Changing an antibody interface with the omega subunit of RNA polymerase

The binder covers a mostly helical surface of its target, where exposed hydrophobic side chains lie among lysines, arginines and neighbouring loops. The target is the omega subunit of DNA-directed RNA polymerase from the Terrabacteria group, and the binder is an antibody Fv. Every structure and binding effect here is predicted by computation, and none is measured.

Target sequence: MLNPSVNDLVEIVGSKYTLIVLAAKRAREINLGAIPTVDMPNSNKAVSIATQEIYEGKITYTRIKE

Starting design: VH: QVQLVQSGAEVKKPGSSVKVSCKASGGTFDNLAVSWVRQAPGQGLEWMGWIFPGIGIQNYAQKFQGRVIITADESSNTAYMELNSLKSEDTAVYYCAKEDFDDSDDEIDEDGGPFDIWGQGTMVTVSS VL: DIVLTQTPLSLPVSLGDQASISCRSSQSIVDSNGNTLLHWYLQKPGQSPKLLIYKVSNRFSGVPDRFSGSGSGTDFTLKISRVEAEDLGVYFCSQSDDYGYVTFGAGTKLELK

The predicted pose of the binder on its target:
């Protein structure tokens, strides 16, 4: 089970600011009952699951200014 | 309106550790990133790392990787910086500083902010 | 690592002079979102640094309009149109990247002749 670094996550999403926003939004969804999109969650903590989802490419996001 | 208040000065022996606290008052940690920056006497500023307490992620400058631990306690609005294996070269004033996250418009703001609020500094002296 | 080189390291002035401080980066500091996260701070003796200018040219709240920032690419400048006694101290430029890594210039001491 992989625990990705902040640098690995930033490589995926583009910046630390984007990472913070995406991880916080997804963690809140999981805490409100959303089902994790990873087959083998690395933790029962929503933030850890959210960063795993980002790392594994299981989260889709759209930049608002496309 | 947010203020950062740091713990008091410390005198340490080489080889020991120090843990400096930084408490936010007049607001919460929810949307803050906190950085630690040090300044040796008569020298410039040296960034050590950041933490975003709201989701518990942090990153460190390569120079301090393996020696620094930055943590936060969201329930007490306090960030901590612990520096291990102290040497005389670690004698410095240690500052915490916050980054401002501007999310006032309807779109995700992907900018990093400047350090807009700084703590008062904590002098750490490492001497035998 | 991105190196910021400030010149001069010491800038003696008389009150009322115009002052100009340079900050040059070792490489372009435009982030993945197109922003240039180049900031200026003033540290007065015995005090914490205070923000003056962020993102090259934006004055922080409460900063007098005699302070201005400019530049692009690798070359950045802070100007003070009429130096006042409260402006004396050490000026630092800083940059941050997409990973949140920060580097500072070595500082420029603005001091009386």
């Amino acid at each position: 089970m992989l625990n990705p670094s902040v640098n690995d996550l930033v490589e995926i999403v583009g910046s630390k600011y984007t990472l913070i926003v995406l991880a916080a939004k997804r963690a809140r969804e999981i805490n409100l009952g959303a089902i994790p999109t990873v087959d083998m969650p690395n933790s029962n903590k929503a933030v850890s699951i959210a960063t795993q989802e980002i790392y594994e490419g299981k989260i889709t996001y759209t930049r608002i200014k496309e | 309106q947010v203020q950062l208040v740091q713990s008091g000065a410390e005198v340490k022996k080489p080889g020991s550790s120090v843990k400096v606290s930084c408490k936010a008052s007049g607001g919460t940690f929810d949307n803050l990133a906190v950085s630690w920056v040090r300044q040796a006497p008569g020298q410039g500023l040296e960034w050590m790392g950041w933490i975003f307490p709201g989701i518990g992620i942090q990153n460190y400058a390569q120079k301090f990787q393996g020696r620094v631990i930055i943590t936060a306690d969201e329930s007490s609005n306090t960030a901590y910086m612990e520096l291990n294996s102290l040497k005389s070269e670690d004698t410095a004033v240690y500052y915490c500083a916050k980054e401002d996250f501007d999310d006032s418009d309807d779109e995700i703001d992907e900018d990093g902010g400047p350090f807009d609020i700084w703590g008062q500094g904590t002098m750490v002296t490492v001497s035998s | 690592d991105i190196v910021l080189t400030q010149t001069p390291l010491s800038l003696p002035v008389s009150l009322g002079d115009q002052a100009s401080i340079s900050c040059r980066s070792s490489q372009s500091i435009v982030d993945s979102n197109g922003n240039t996260l180049l900031h200026w701070y003033l540290q007065k003796p015995g005090q914490s640094p205070k923000l003056l200018i962020y993102k090259v040219s934006n004055r922080f709240s409460g900063v007098p309009d005699r302070f201005s920032g400019s530049g692009s690419g690798t070359d950045f400048t802070l100007k003070i149109s009429r130096v006042e006694a409260e402006d004396l101290g050490v000026y630092f430029c800083s940059q941050s990247d997409d990973y949140g890594y920060v580097t500072f210039g070595a500082g420029t001491k603005l001091e009386l002749k």

Numbering runs sequentially along each chain, and binder residues are labelled heavy or light. At the start, heavy W50, F52, I55 and I57 in CDR-H2 cover target V6, L19, I20, A24 and V47. In CDR-H3, heavy F101 meets target Y17 and I20, while heavy E99 and E110 form salt bridges with target K16 and R63. Light Y99 lies across target N7, V10 and E11. Each mutant is compared with the working design, the best one so far.

The mutant heavy I57L/light L37Y is predicted to be tolerated, with no real gain, so it is not kept. The pose shifts, and heavy 57 leaves target L19 for V6 and L9, trading one hydrophobic contact for others. Light 37 has no steady contact with either side chain.

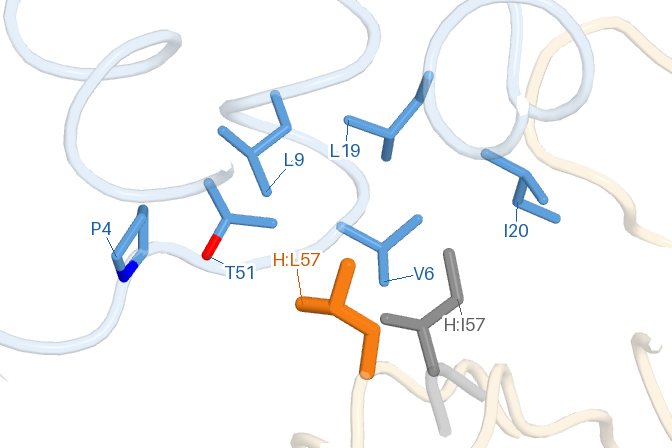
Heavy I57L is shown with target V6, L9, L19 and I20, with the old side chain gray, the new one orange and target residues blue. Only one of the repeated predictions is pictured each time, with dashes for its possible hydrogen bonds; only those that persist from model to model count as bonds in the text.

Heavy F101W/light Y99K is predicted to be damaging and gives no reliable pose. Tryptophan may be too large for the phenylalanine's place against target Y17 and I20. Lysine could in principle pair with target E11, but it lacks the broad ring that covers target N7 and V10. Either change could be responsible.

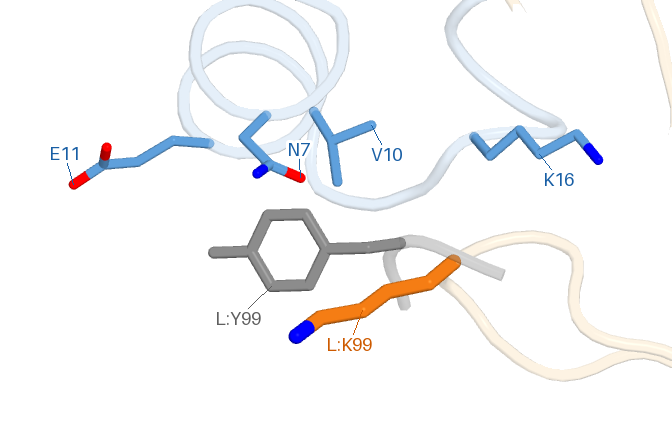
Light Y99K is shown with target N7, V10, E11 and K16.

For heavy Q58I/E110A, the prediction is neutral, and the working design stands. Heavy 58 only grazes target V6, before and after. Heavy 110 gives up its hydrogen bond to target T18 and its salt bridge with target R63, and the alanine settles against target Y17 and V21. Those polar contacts seem replaceable, perhaps because exposed charges are already well satisfied by water.

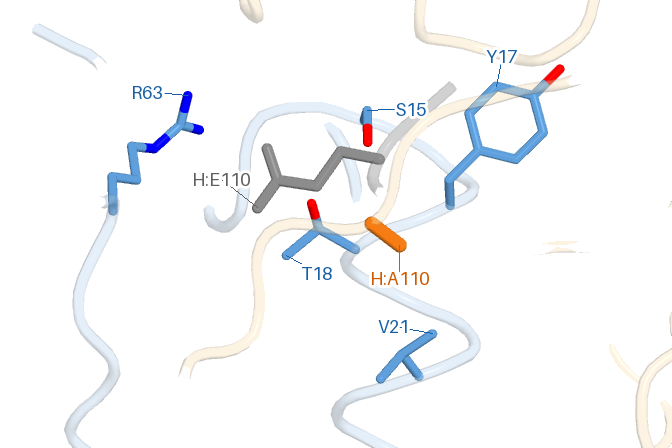
Heavy E110A is shown with target S15, Y17, T18, V21 and R63.

Heavy W50V/light S32T is predicted to be damaging, and the complex cannot be modelled with confidence. Valine is probably too small to span target V6 and K16 as tryptophan does. Threonine keeps the hydroxyl with which light S32 bonds to the backbone of target G14, but its extra methyl could crowd that spot.

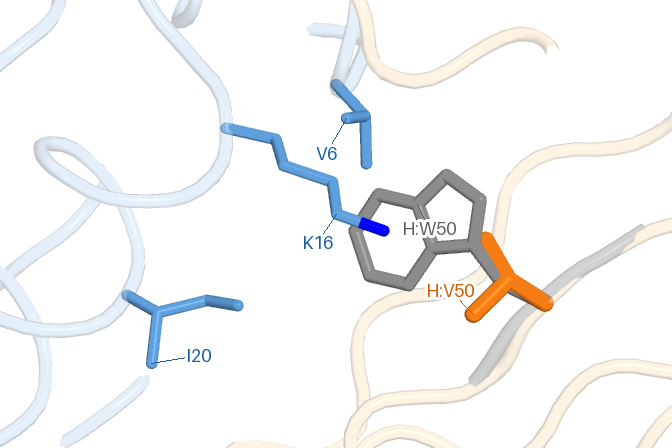
Heavy W50V, laid onto the working design's pose, is shown with target V6, K16 and I20.

With heavy E107M/D111I, the predicted effect is damaging, and no dependable pose emerges. Heavy E107 rests against target I64, and heavy D111 only brushes target Y17. Such modest contacts do not explain the result, though replacing two acids with hydrophobic residues may disturb CDR-H3 or weaken its attraction to a basic surface.

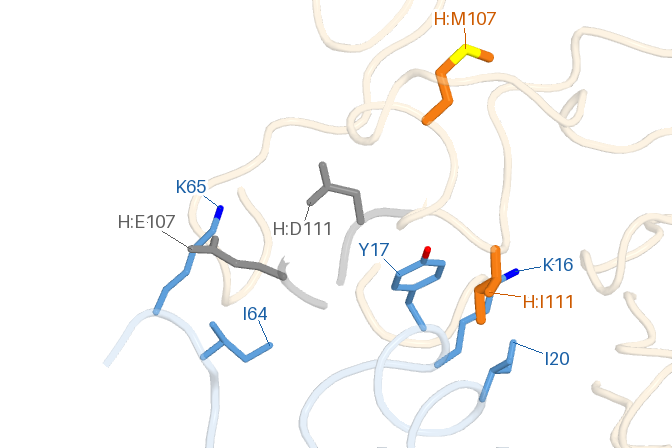
Heavy E107M/D111I, laid onto the working design's pose, is shown with target K16, Y17, I20, I64 and K65.

Heavy I57L/D103Y is predicted to be advantageous and becomes the working design. The leucine keeps target L19 and adds T51. Heavy 103, which has no steady contact as aspartate, reaches target A24 as tyrosine, putting a ring against a nonpolar part of the helix. Since heavy I57L brings no gain in its earlier pairing, the tyrosine is the likelier contributor, although it is never tested alone.

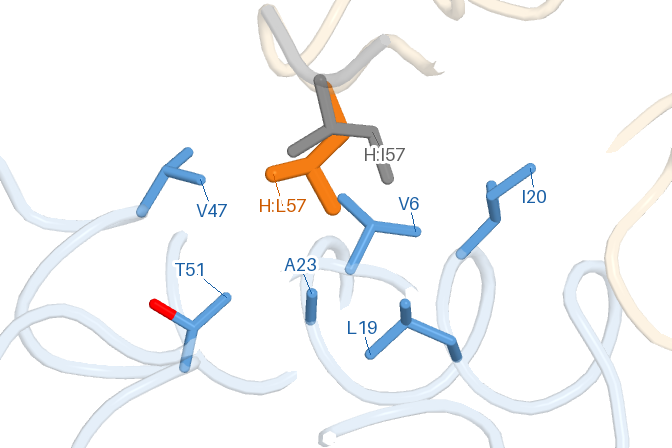
Heavy I57L is shown with target V6, L19, I20, A23, V47 and T51.

The pair heavy A33L/D105E is predicted to be advantageous, and both mutations are carried forward. In CDR-H1, heavy A33 makes no lasting contact, whereas leucine extends to target Y17 and I20. Heavy 105 keeps its salt bridge with target R28, and the longer glutamate also lies along the arginine. Both plausibly help by adding contact without changing chemical character.

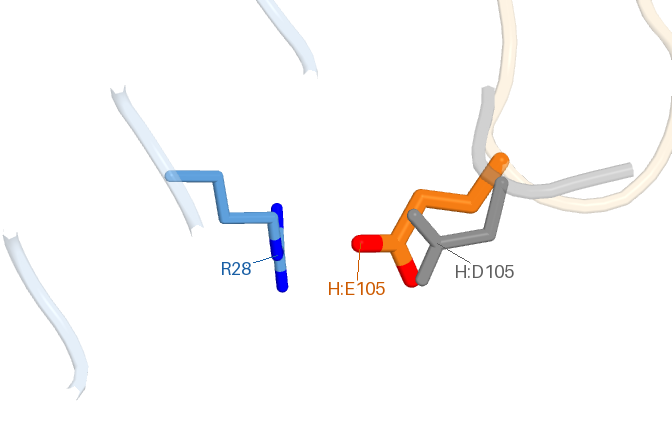
Heavy D105E is shown with target R28.

Heavy E99L/light N33H is predicted to be severely damaging, leaving no trustworthy pose. Heavy E99 forms a salt bridge with target K16 and a hydrogen bond with target Y17, and leucine can supply neither. Light N33 only skims target S15 and R63 in the working design. Leaving the lysine without its partner is the more obvious explanation, but the histidine may contribute.

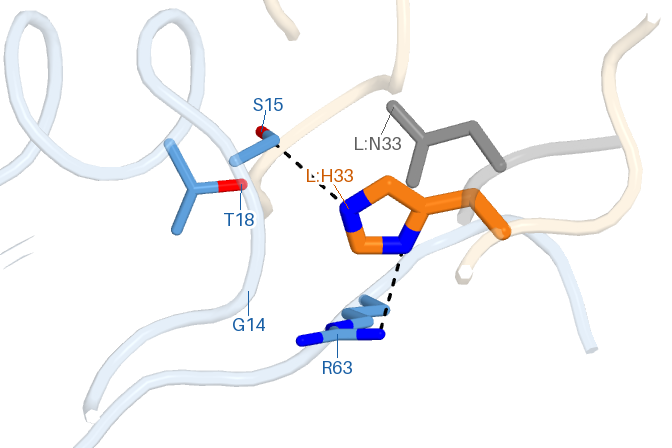
Light N33H is shown with target G14, S15, T18 and R63.

Predictions for heavy I55L/I108L show a tolerated change with no advantage, and it is set aside. Heavy 55 keeps target A23, A24 and V47 and adds I20, while heavy 108 moves from target V21 to I64. Both sites appear to accept a differently branched side chain of the same size.

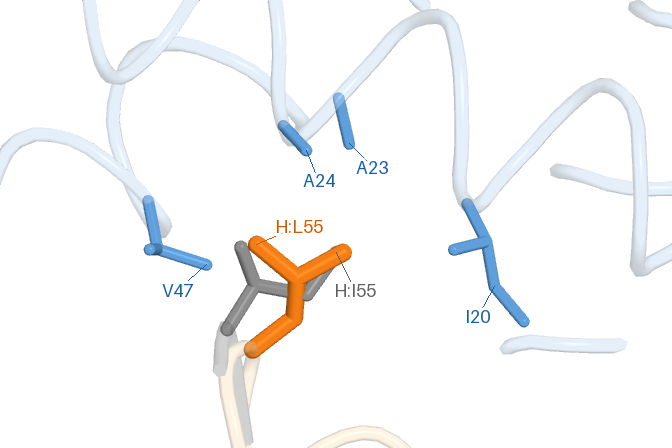
Heavy I55L is shown with target I20, A23, A24 and V47.

Heavy L33T/F52Y comes out as damaging in the prediction. The shorter, more polar threonine loses the leucine's hold on target Y17 and I20 and only brushes K16 and I20. Heavy 52 still meets target I20 as tyrosine, so the visible loss is at heavy 33, though a cost from the added hydroxyl cannot be excluded.

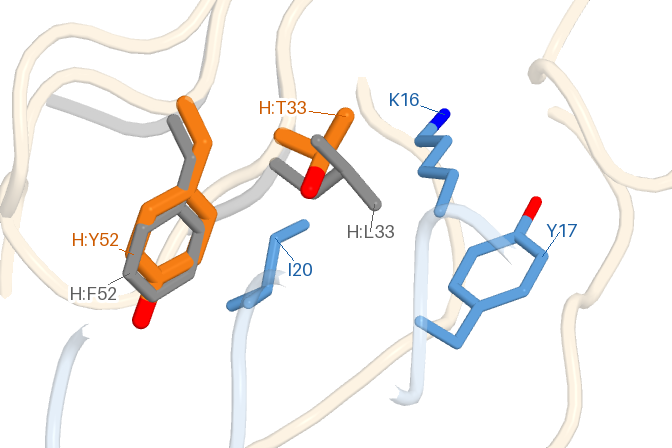
Heavy L33T/F52Y is shown with target K16, Y17 and I20.

The mutant heavy F52T/G112N is predicted to be neutral and is not adopted. Threonine still reaches target I20, and asparagine turns a glancing contact with target Y17 into a firmer one. Nearby, heavy F101 and Y103 rearrange over target I20 and V21. A ring at heavy 52 therefore seems dispensable, at least in this pairing.

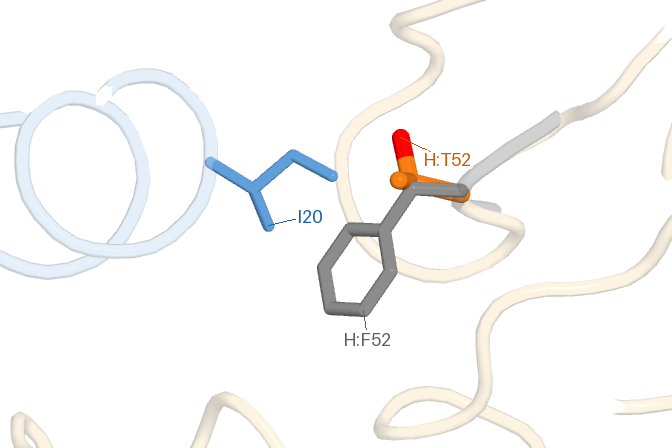
Heavy F52T is shown with target I20.

Heavy I55F/Y103F is predicted to be damaging. Heavy 55 keeps target A23, A24 and V47, heavy 103 keeps target V21 and A24, and both add target I20, while heavy N59 loses target V6. The contacts offer no clear explanation. The larger ring at heavy 55 may fit awkwardly, or the hydroxyl at heavy 103 may matter.

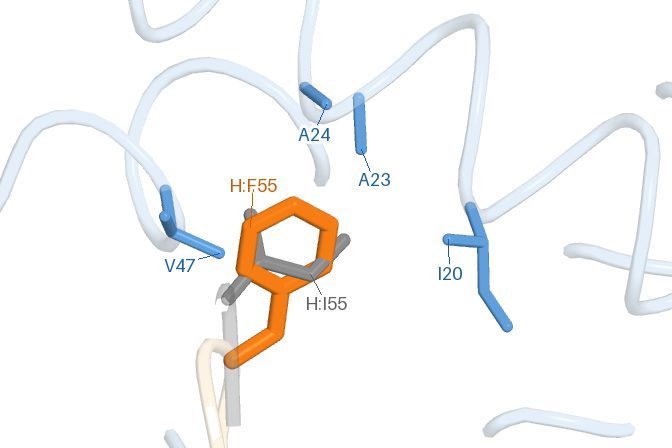
Heavy I55F is shown with target I20, A23, A24 and V47.

Heavy Q58T/S104D is predicted to be advantageous, and the working design takes on both mutations. Neither residue does much directly: heavy 58 still grazes target V6, and heavy 104 goes from no steady contact to brushing target V21. However, heavy D106 gains a salt bridge with target K25. The benefit may be indirect, through a loop that presents its acids better to this basic stretch of helix.

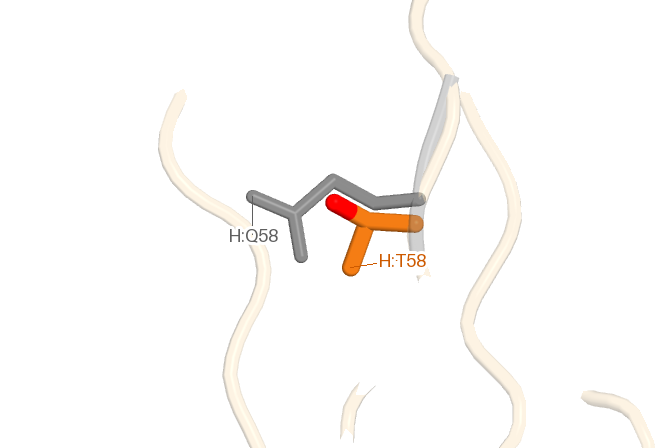
Heavy Q58T is shown, with no target residue close enough to be drawn.

For heavy G112I/light Y99I, the predicted outcome is strongly damaging. The light-chain isoleucine keeps target N7 and V10 but loses E11 altogether. Heavy I112 presses against target Y17, while heavy D106 loses its salt bridge, heavy I108 its backbone hydrogen bond to target T18, and light D98 its contact with target S15. Since asparagine is accepted at heavy 112 in another pairing, any harm there may come from isoleucine's rigid branching.

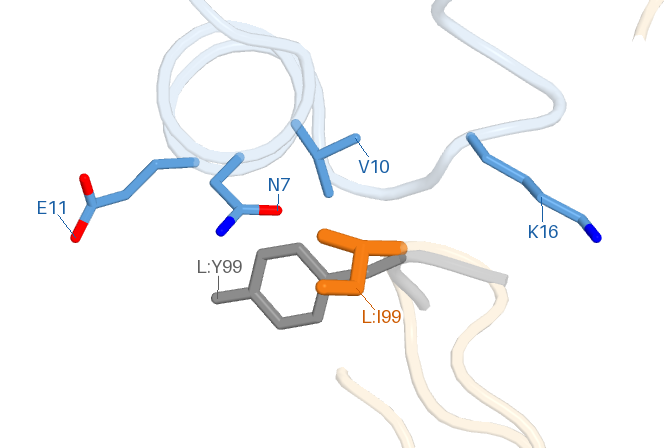
Light Y99I is shown with target N7, V10, E11 and K16.

Heavy G113S/light Y99F is predicted to be tolerated without improving the working design, which stays. Phenylalanine covers target N7, V10 and E11 but cannot hydrogen bond to E11. Heavy 113, previously just grazing target Y17, gains a backbone hydrogen bond to it. Alongside the lysine and isoleucine mutants, this suggests that the ring at light 99 matters more than its hydroxyl, though the serine could be masking a loss.

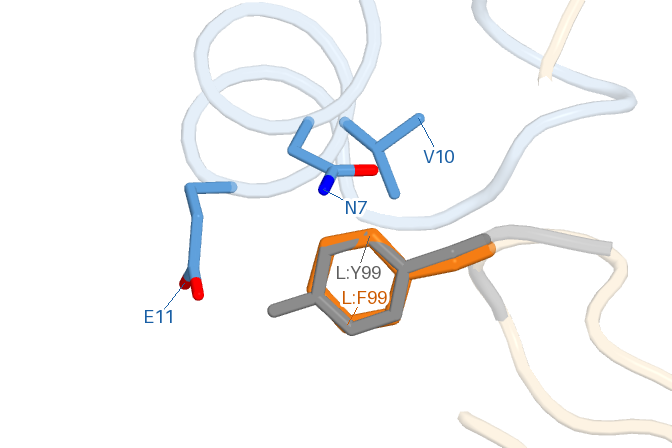
Light Y99F is shown with target N7, V10 and E11.

The prediction for heavy F101G/Y103R is damaging. Glycine abandons target Y17 and I20, and arginine meets target Y17 in place of the tyrosine's I20, V21 and A24. The salt bridge from heavy D106 also disappears. Removing both rings uncovers the hydrophobic face of the helix, and a positive charge probably suits the nearby target lysines poorly.

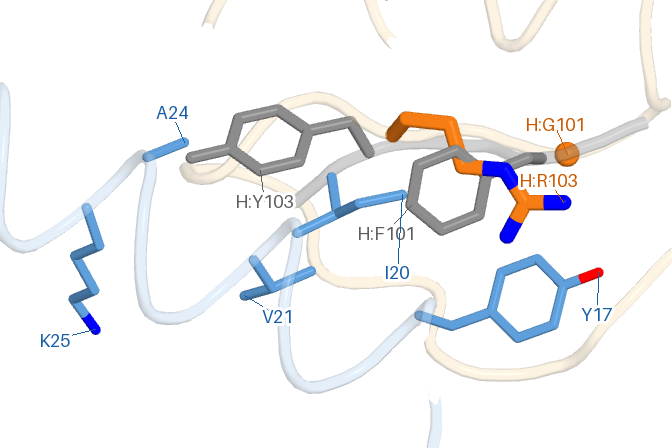
Heavy F101G/Y103R is shown with target Y17, I20, V21, A24 and K25.

Heavy L33P/D106Y is predicted to be very damaging. Proline touches target K16 instead of Y17 and I20, and tyrosine loses the salt bridge with target K25 without finding another partner. Heavy F101, Y103 and E105 lose contacts too, suggesting that the disturbance spreads through CDR-H3.

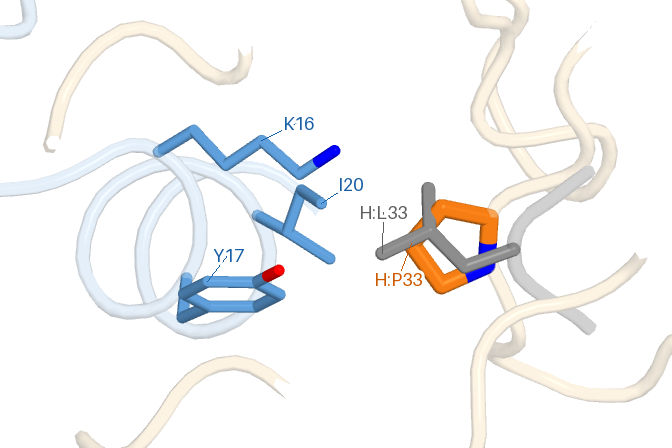
Heavy L33P is shown with target K16, Y17 and I20.

The best design carries heavy A33L/I57L/Q58T/D103Y/S104D/D105E with an unchanged light chain. Its predicted binding is far better than that of the starting design, and its interface is modelled with confidence.

Final design: VH: QVQLVQSGAEVKKPGSSVKVSCKASGGTFDNLLVSWVRQAPGQGLEWMGWIFPGIGLTNYAQKFQGRVIITADESSNTAYMELNSLKSEDTAVYYCAKEDFDYDEDEIDEDGGPFDIWGQGTMVTVSS VL: DIVLTQTPLSLPVSLGDQASISCRSSQSIVDSNGNTLLHWYLQKPGQSPKLLIYKVSNRFSGVPDRFSGSGSGTDFTLKISRVEAEDLGVYFCSQSDDYGYVTFGAGTKLELK

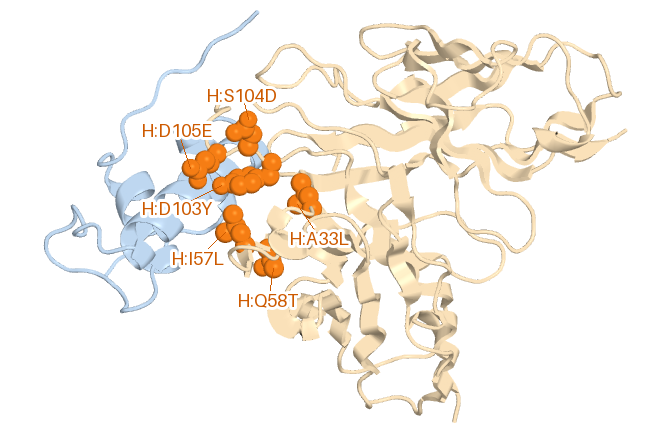
The whole final complex is shown with the target pale blue, the binder pale orange and the side chains that differ from the start as orange spheres.

For this target, the predictions favor hydrophobic cover over target Y17, I20, V21 and A24, supplied by leucine at heavy 33, phenylalanine at heavy 101 and tyrosine at heavy 103. Beside that patch, they favor medium aliphatic side chains at heavy 55 and 57, tryptophan at heavy 50, and an aromatic ring at light 99 over target N7, V10 and E11. Acids at heavy 99, 105 and 106 complement target K16, R28 and K25, whereas heavy 52, 58 and 110 allow some freedom.

Because the mutations come in pairs, the warnings are inferences. The predictions argue against shortening heavy 33 or 50, greatly resizing heavy 101, losing the ring at light 99, placing a bulky ring at heavy 55, or replacing the acids at heavy 99, 106, 107 and 111 with large uncharged residues.